The starting design was a 114-residue nanobody (VHH) directed at Immunity protein 51 from Actinomycetes, whose sequence here may cover only one domain. Nothing was assayed: all structures and effects on binding are model predictions.

Target: MPFLVVERDQFVARFPASPADDLEQLEDQDFYVTLTGGPTYYATVMTLGAIDAALRRWAVTGEAAGGRYFFTTDLVITPRPGLTAMIDAIEGLVREGEIGGACQVIPDPT

Starting design: QVQLVESGGGLVQAGGSLRLSCAASGSSGDFKRAGWYRQAPGKQRELVAAILEGVVKVYADSVKGRFTLSRDNAKNTVYLQMNSLKPEDTAVYYCNVKNSNDYWGQGTQVTVSS

Residues are numbered sequentially along each chain, not by an antibody scheme. The binder's CDR3 lay along the target's T72–T73 loop and reached W58 on a target helix. In CDR1, K32 formed salt bridges with target D28 and D30, and R33 rested against target Y42. CDR2 covered target F3, P16, Y32, P107 and P109, while framework residues Y37 and L47 met the target's Q104–P107 stretch.

If S100F was made in CDR3, the binder was predicted to bind worse than the starting design. The serine had sat against target W58, its backbone hydrogen-bonded to target T72. The variant could not be placed reliably on the target, perhaps because a phenyl ring needs more room than this site offers.

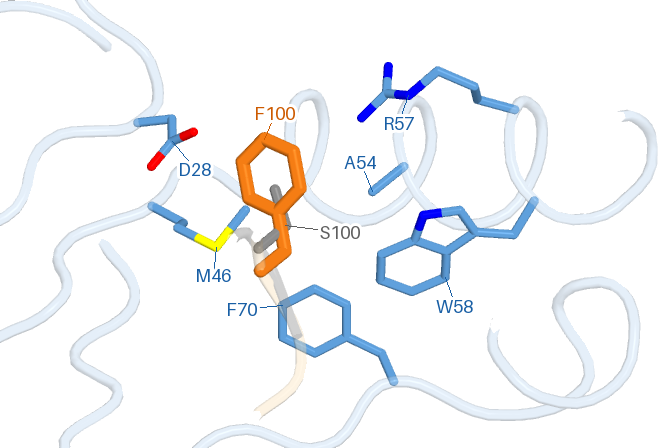
S100F is shown near target M46, W58 and F70, with the old side chain gray, the new one orange and target residues blue, as in all close-ups. Each close-up shows one of several predicted models, with close polar atoms joined by dashes; the discussion ignores those that don't recur across predictions.

The Y59A variant, in CDR2, also had weaker predicted binding than the starting design. The tyrosine had only grazed target P107, yet no dependable pose emerged without it. So light a contact does not explain the loss; the ring may help support the binder's own structure.

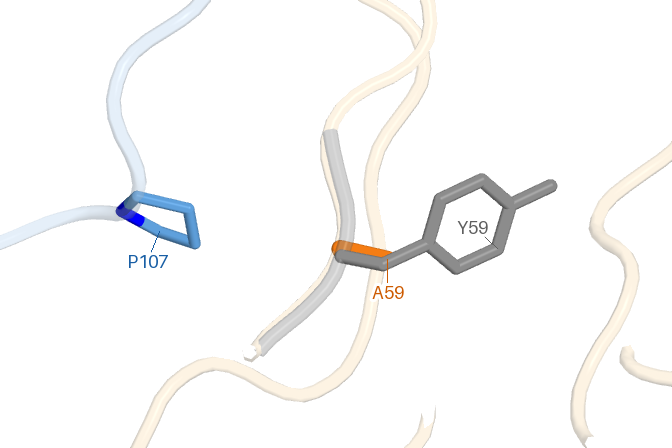
Y59A is shown beside target P107.

Following E53N in CDR2, predicted binding was reduced. The glutamate had leaned against target P16, and with the shorter, neutral asparagine the position of the binder became uncertain. Either reach or charge could have mattered.

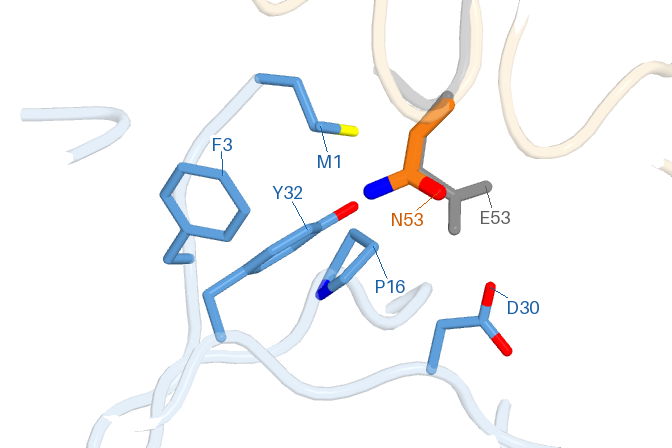
E53N is overlaid on the earlier design's pose, near target F3, P16 and Y32.

For D102E in CDR3, the computed verdict was a large benefit. The aspartate had engaged only target T73, hydrogen-bonding to its side chain and backbone. The glutamate kept those bonds, added hydrogen bonding and close contact with target T72, and paired its backbone with that of target F71. An extra methylene probably let the carboxylate reach the threonine hydroxyls while CDR3 settled more closely along the target loop. This variant became the best design so far.

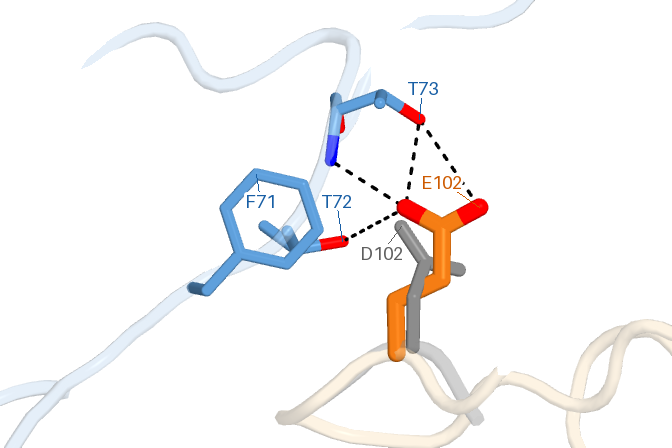
D102E is shown with target F71, T72 and T73.

With K32W applied to that design, binding was expected to be greatly reduced. The CDR1 lysine's salt bridges to target D28 and D30 disappeared, and the binder adopted a different pose, with the tryptophan against target P16 and its backbone bonded to target Y32. A bulky, neutral ring is a poor partner for neighboring carboxylates, and the new contacts apparently did not compensate.

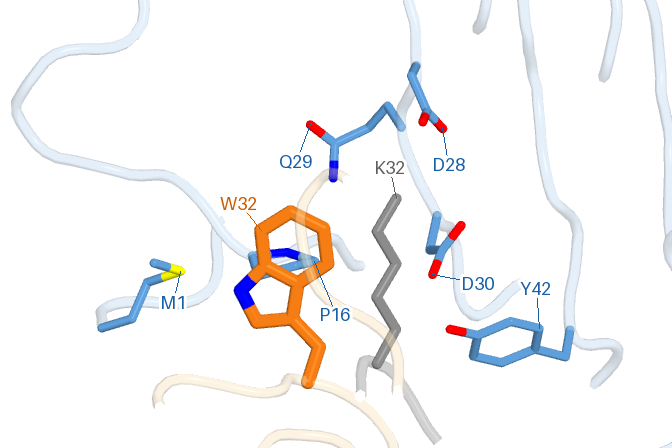
K32W is shown with target P16, D28, D30 and Y42.

The binder was next changed by K98Y in CDR3, and a severe impairment of binding was predicted. In the best design so far, this lysine formed a salt bridge with target D30 and lay against target T44, to which it also hydrogen-bonded. The variant had no trustworthy placement. Tyrosine can donate a hydrogen bond, but it presumably lacked the charge and flexibility that suited this spot.

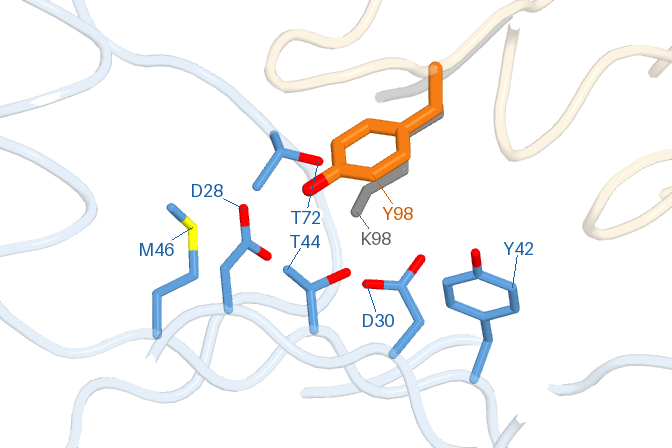
K98Y is overlaid on the earlier design's pose, near target D30, Y42 and T44.

If Y59F was made, the model suggested that the binder would probably bind worse. The phenylalanine brushed target P107 just as the tyrosine had, but the binder's L47 lost its contact with target I106. The hydroxyl may help position this side of the binder, though the evidence was tentative. The tyrosine stayed.

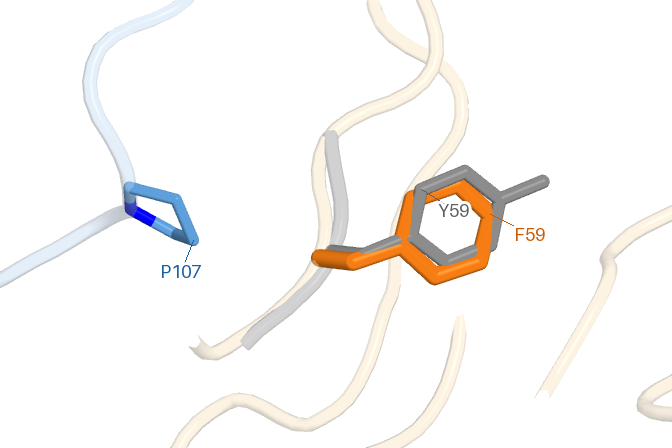
Y59F is shown beside target P107.

The K32R variant was predicted to bind about as well as the best design so far. Arginine made the same salt bridges with target D28 and D30, which suggested that a positive charge on a long side chain mattered more than the shape of its tip. With nothing gained, the lysine was kept.

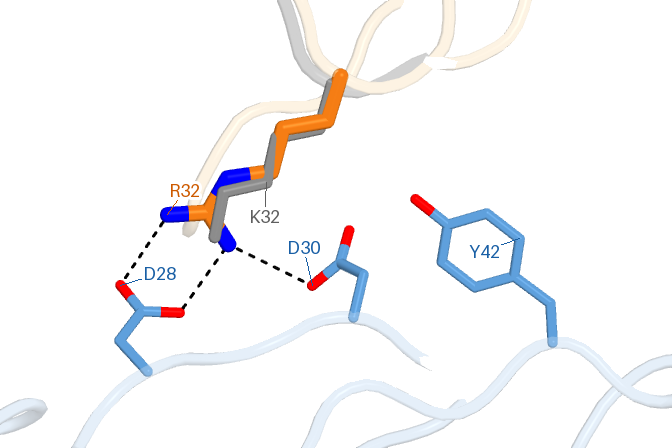
K32R is shown with target D28, D30 and Y42.

Following E102S, modelled binding fell sharply. The glutamate had tied CDR3 to target F71, T72 and T73, whereas the serine variant gave no convincing complex. Serine can hydrogen-bond, but it is uncharged and was probably too short to take over the carboxylate's role.

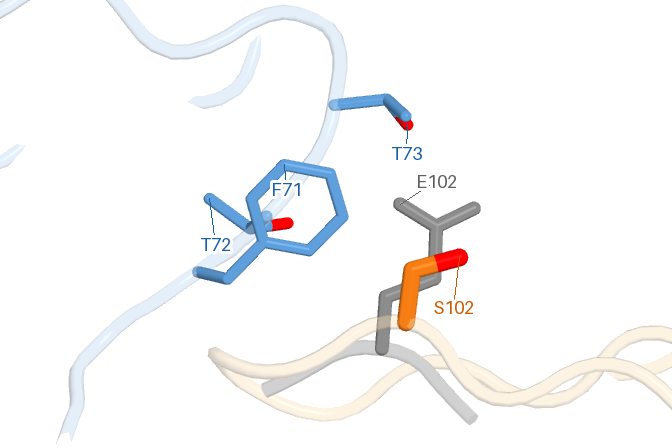
E102S is shown with target F71, T72 and T73.

For N101R in CDR3, the prediction was beneficial. The asparagine had touched target W58 and hydrogen-bonded to the backbone of target F71. Arginine gave up that bond but stayed against W58, extended to target A64 and hydrogen-bonded to target Y69. Elsewhere, the binder's K32 gained a bond to the backbone of target D28. Arginine likely suited the site by combining a long aliphatic stem with a polar tip. N101R was carried forward alongside D102E.

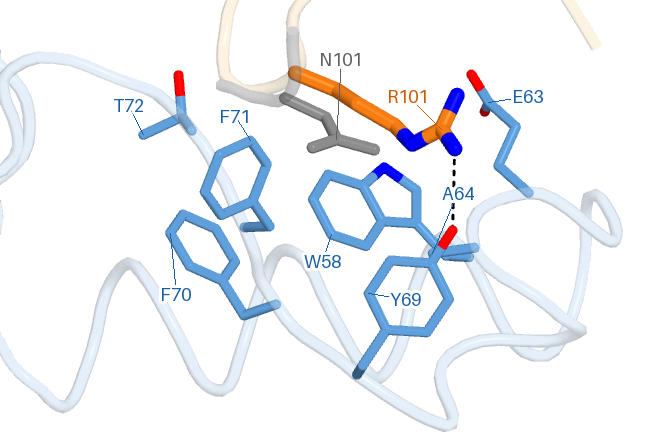
N101R is shown with target W58, E63, A64 and Y69.

With S100R applied, binding was expected to be much weaker. In the best design so far, the serine donated a hydrogen bond to target D28. Arginine lost that bond and brought its positive charge close to target R57. Repulsion, perhaps together with crowding, seemed to outweigh any attraction to the nearby aspartate.

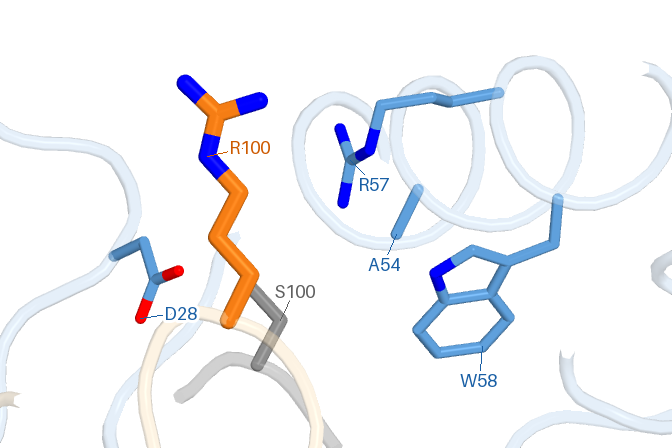
S100R is shown with target D28, A54, R57 and W58.

The binder was then changed by S100T, and the predicted result was enhanced binding. Threonine preserved the serine's hydrogen bond to target D28, nestled among target M46, W58 and F70, and bonded through its backbone to target T72. The added methyl group plausibly filled a small hydrophobic hollow that could not take phenylalanine or arginine. The best design so far now carried S100T/N101R/D102E.

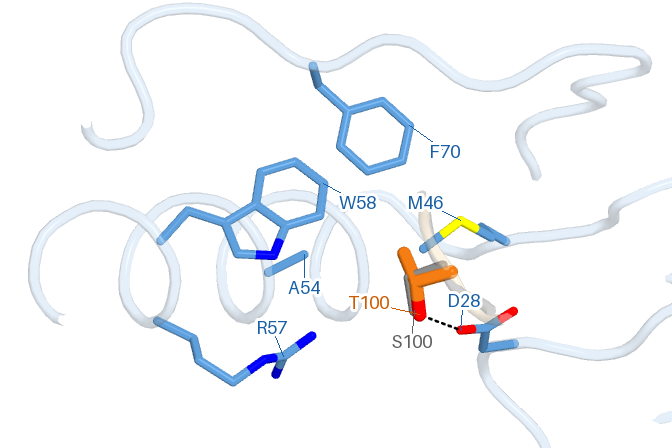
S100T is shown with target D28, M46, W58 and F70.

If T100V was made, the binder was predicted to bind about equally well. Valine has nearly the shape of threonine, and it kept the contacts with target M46, W58 and F70 and the backbone bond to target T72, while losing the hydrogen bond to target D28. The binder's K32 and K98 both lost their salt bridges to target D30, and K98 moved away from target Y42 to bond with target T73 and D74. A small branched shape therefore seemed more important than the hydroxyl, although the rearrangement may have offset its loss. Threonine was retained.

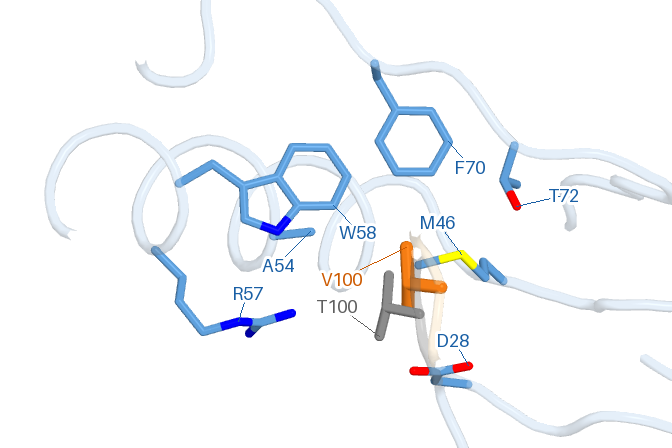
T100V is shown with target D28, M46, W58 and F70.

The E102Y variant had far weaker computed binding than the best design so far. The glutamate had lain against target T73 and hydrogen-bonded to it; tyrosine bonded to target D74 instead. The binder's T100 and K32 lost hydrogen bonds to target D28, and its K98 slipped from target T44 toward Y42. The binder's E53 gained a bond to target Y32 but came close to the like-charged target D30. The large ring appeared to disturb the fit well beyond its own site.

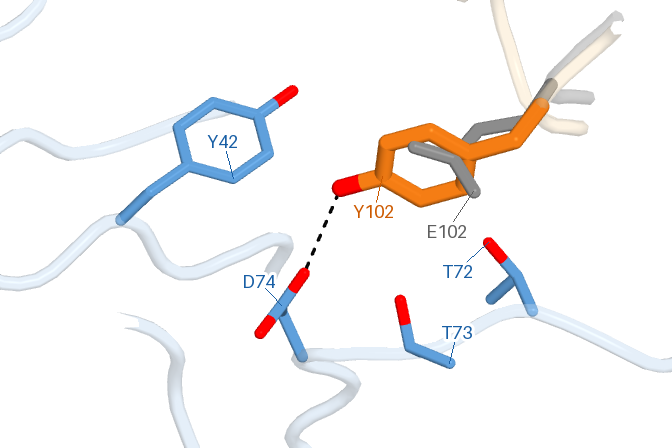
E102Y is shown with target T72, T73 and D74.

Following R101W, predicted binding was reduced. In the best design so far, the arginine formed a salt bridge with target E63 as well as its hydrogen bond to target Y69. Tryptophan lay against target W58, E63, A64 and Y69 but made neither polar interaction. The binder's K98 and E102 also lost close contact with target T44 and T73, respectively, despite new contacts from its Q1 and K32. Covering this surface was apparently no substitute for pairing with its polar groups.

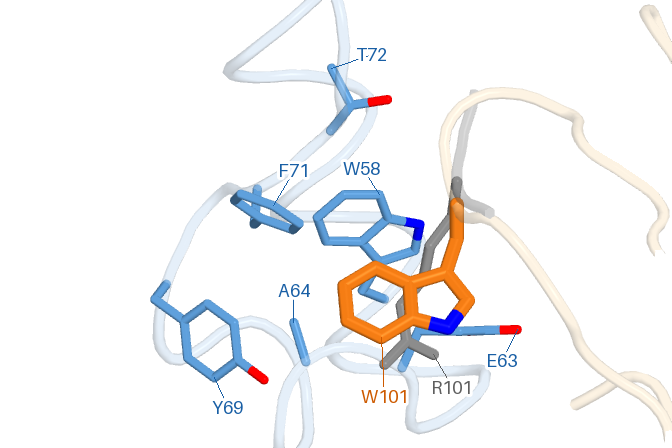
R101W is shown with target W58, E63, A64 and Y69.

For K32I, the modelled effect was detrimental. Isoleucine still touched target D30, but it could form neither the lysine's salt bridges with target D28 and D30 nor its hydrogen bond to the D28 backbone. Taken with the tryptophan and arginine variants, this pointed to a need for positive charge here.

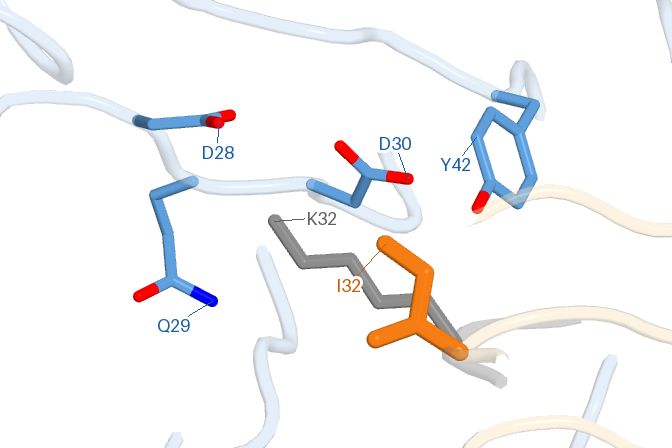
K32I is shown with target D28, D30 and Y42.

With Y103F applied in CDR3, binding was expected to be roughly maintained. The tyrosine had rested against target E63 and hydrogen-bonded to it, while phenylalanine only skimmed it. The binder's R101 drew closer to E63 as its Q1 lost touch, and its K32 and T100 lost contacts with the target's D28 backbone and M46, respectively. The hydroxyl seemed dispensable, perhaps because R101 already paired with the same carboxylate. The mutation was not kept.

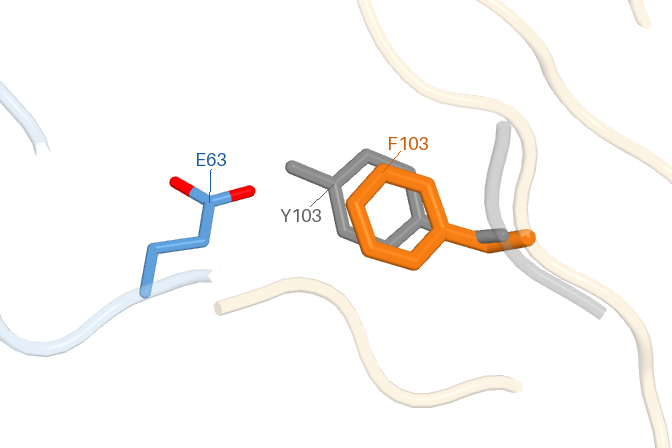
Y103F is shown beside target E63.

The binder was changed by L52F in CDR2, and a large impairment was predicted. Leucine had sat against target Y32, and phenylalanine touched both that residue and target Y42. The contacts alone do not account for the loss, though a larger, more rigid side chain may have been hard to fit beside these tyrosines.

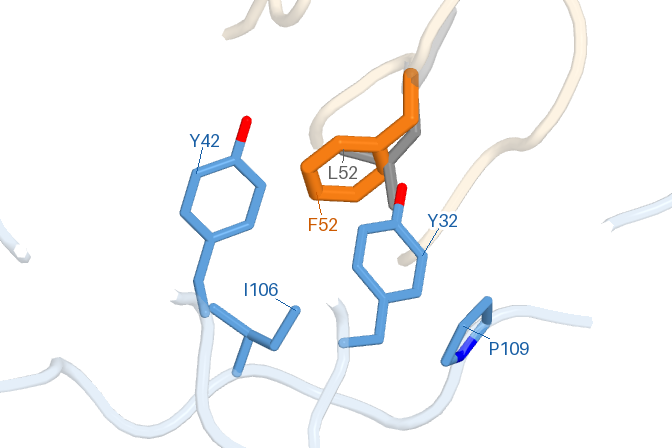
L52F is shown with target Y32, Y42, I106 and P109.

If K98W was made, the binder was predicted to bind far worse. The lysine had run along target Y42 and T44, hydrogen-bonding to T44 and forming a salt bridge with target D30. As with tyrosine, the model could not settle on a pose, suggesting that this site suits a slender, charged side chain better than an aromatic ring.

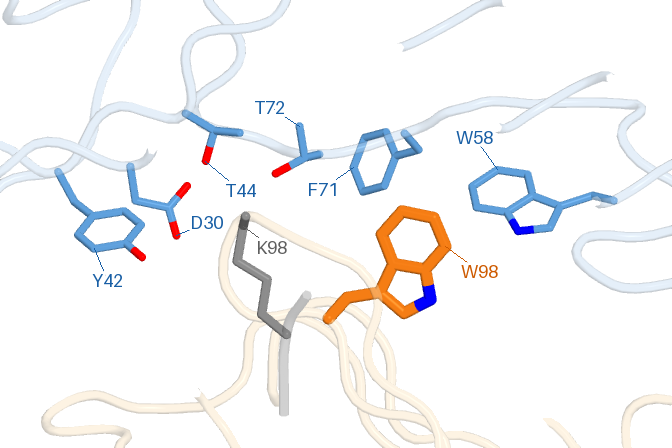
K98W is shown with target D30, Y42, T44 and T72.

The best design overall was S100T/N101R/D102E. It was predicted to bind far better than the starting design, and its interface was modelled with confidence.

Final design: QVQLVESGGGLVQAGGSLRLSCAASGSSGDFKRAGWYRQAPGKQRELVAAILEGVVKVYADSVKGRFTLSRDNAKNTVYLQMNSLKPEDTAVYYCNVKNTREYWGQGTQVTVSS

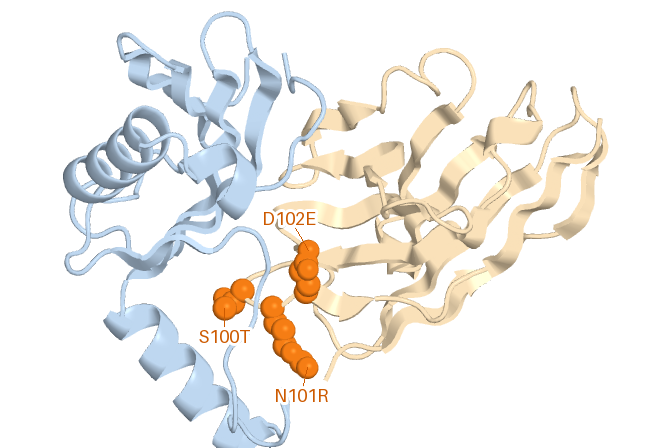
The final complex is shown with the target in pale blue, the binder in pale orange and the side chains that differ from the start as orange spheres.

Against this target, the predictions favor a closely fitted CDR3 backed by positive charge at the acidic D28/D30 patch. At binder position 102 they favor glutamate, which reaches the target's T73 and gave the large gain; aspartate, serine and tyrosine were all far behind. Position 100 suits a small branched residue, threonine or valine, against target M46, W58 and F70. Position 101 suits arginine, which lies along target W58 and offers polar partners to target E63 and Y69. Facing the acidic patch, the predictions favor lysine or arginine at binder position 32 and lysine at 98.

They also favor keeping the binder's L52, E53 and, less certainly, the hydroxyl as well as the ring of Y59, while position 103 accepts tyrosine or phenylalanine. They weigh against removing the charge at 32 or 98, placing a positive charge beside target R57, and introducing aromatic bulk at binder positions 32, 52, 98 or 100–102, even where a ring would touch more of the target.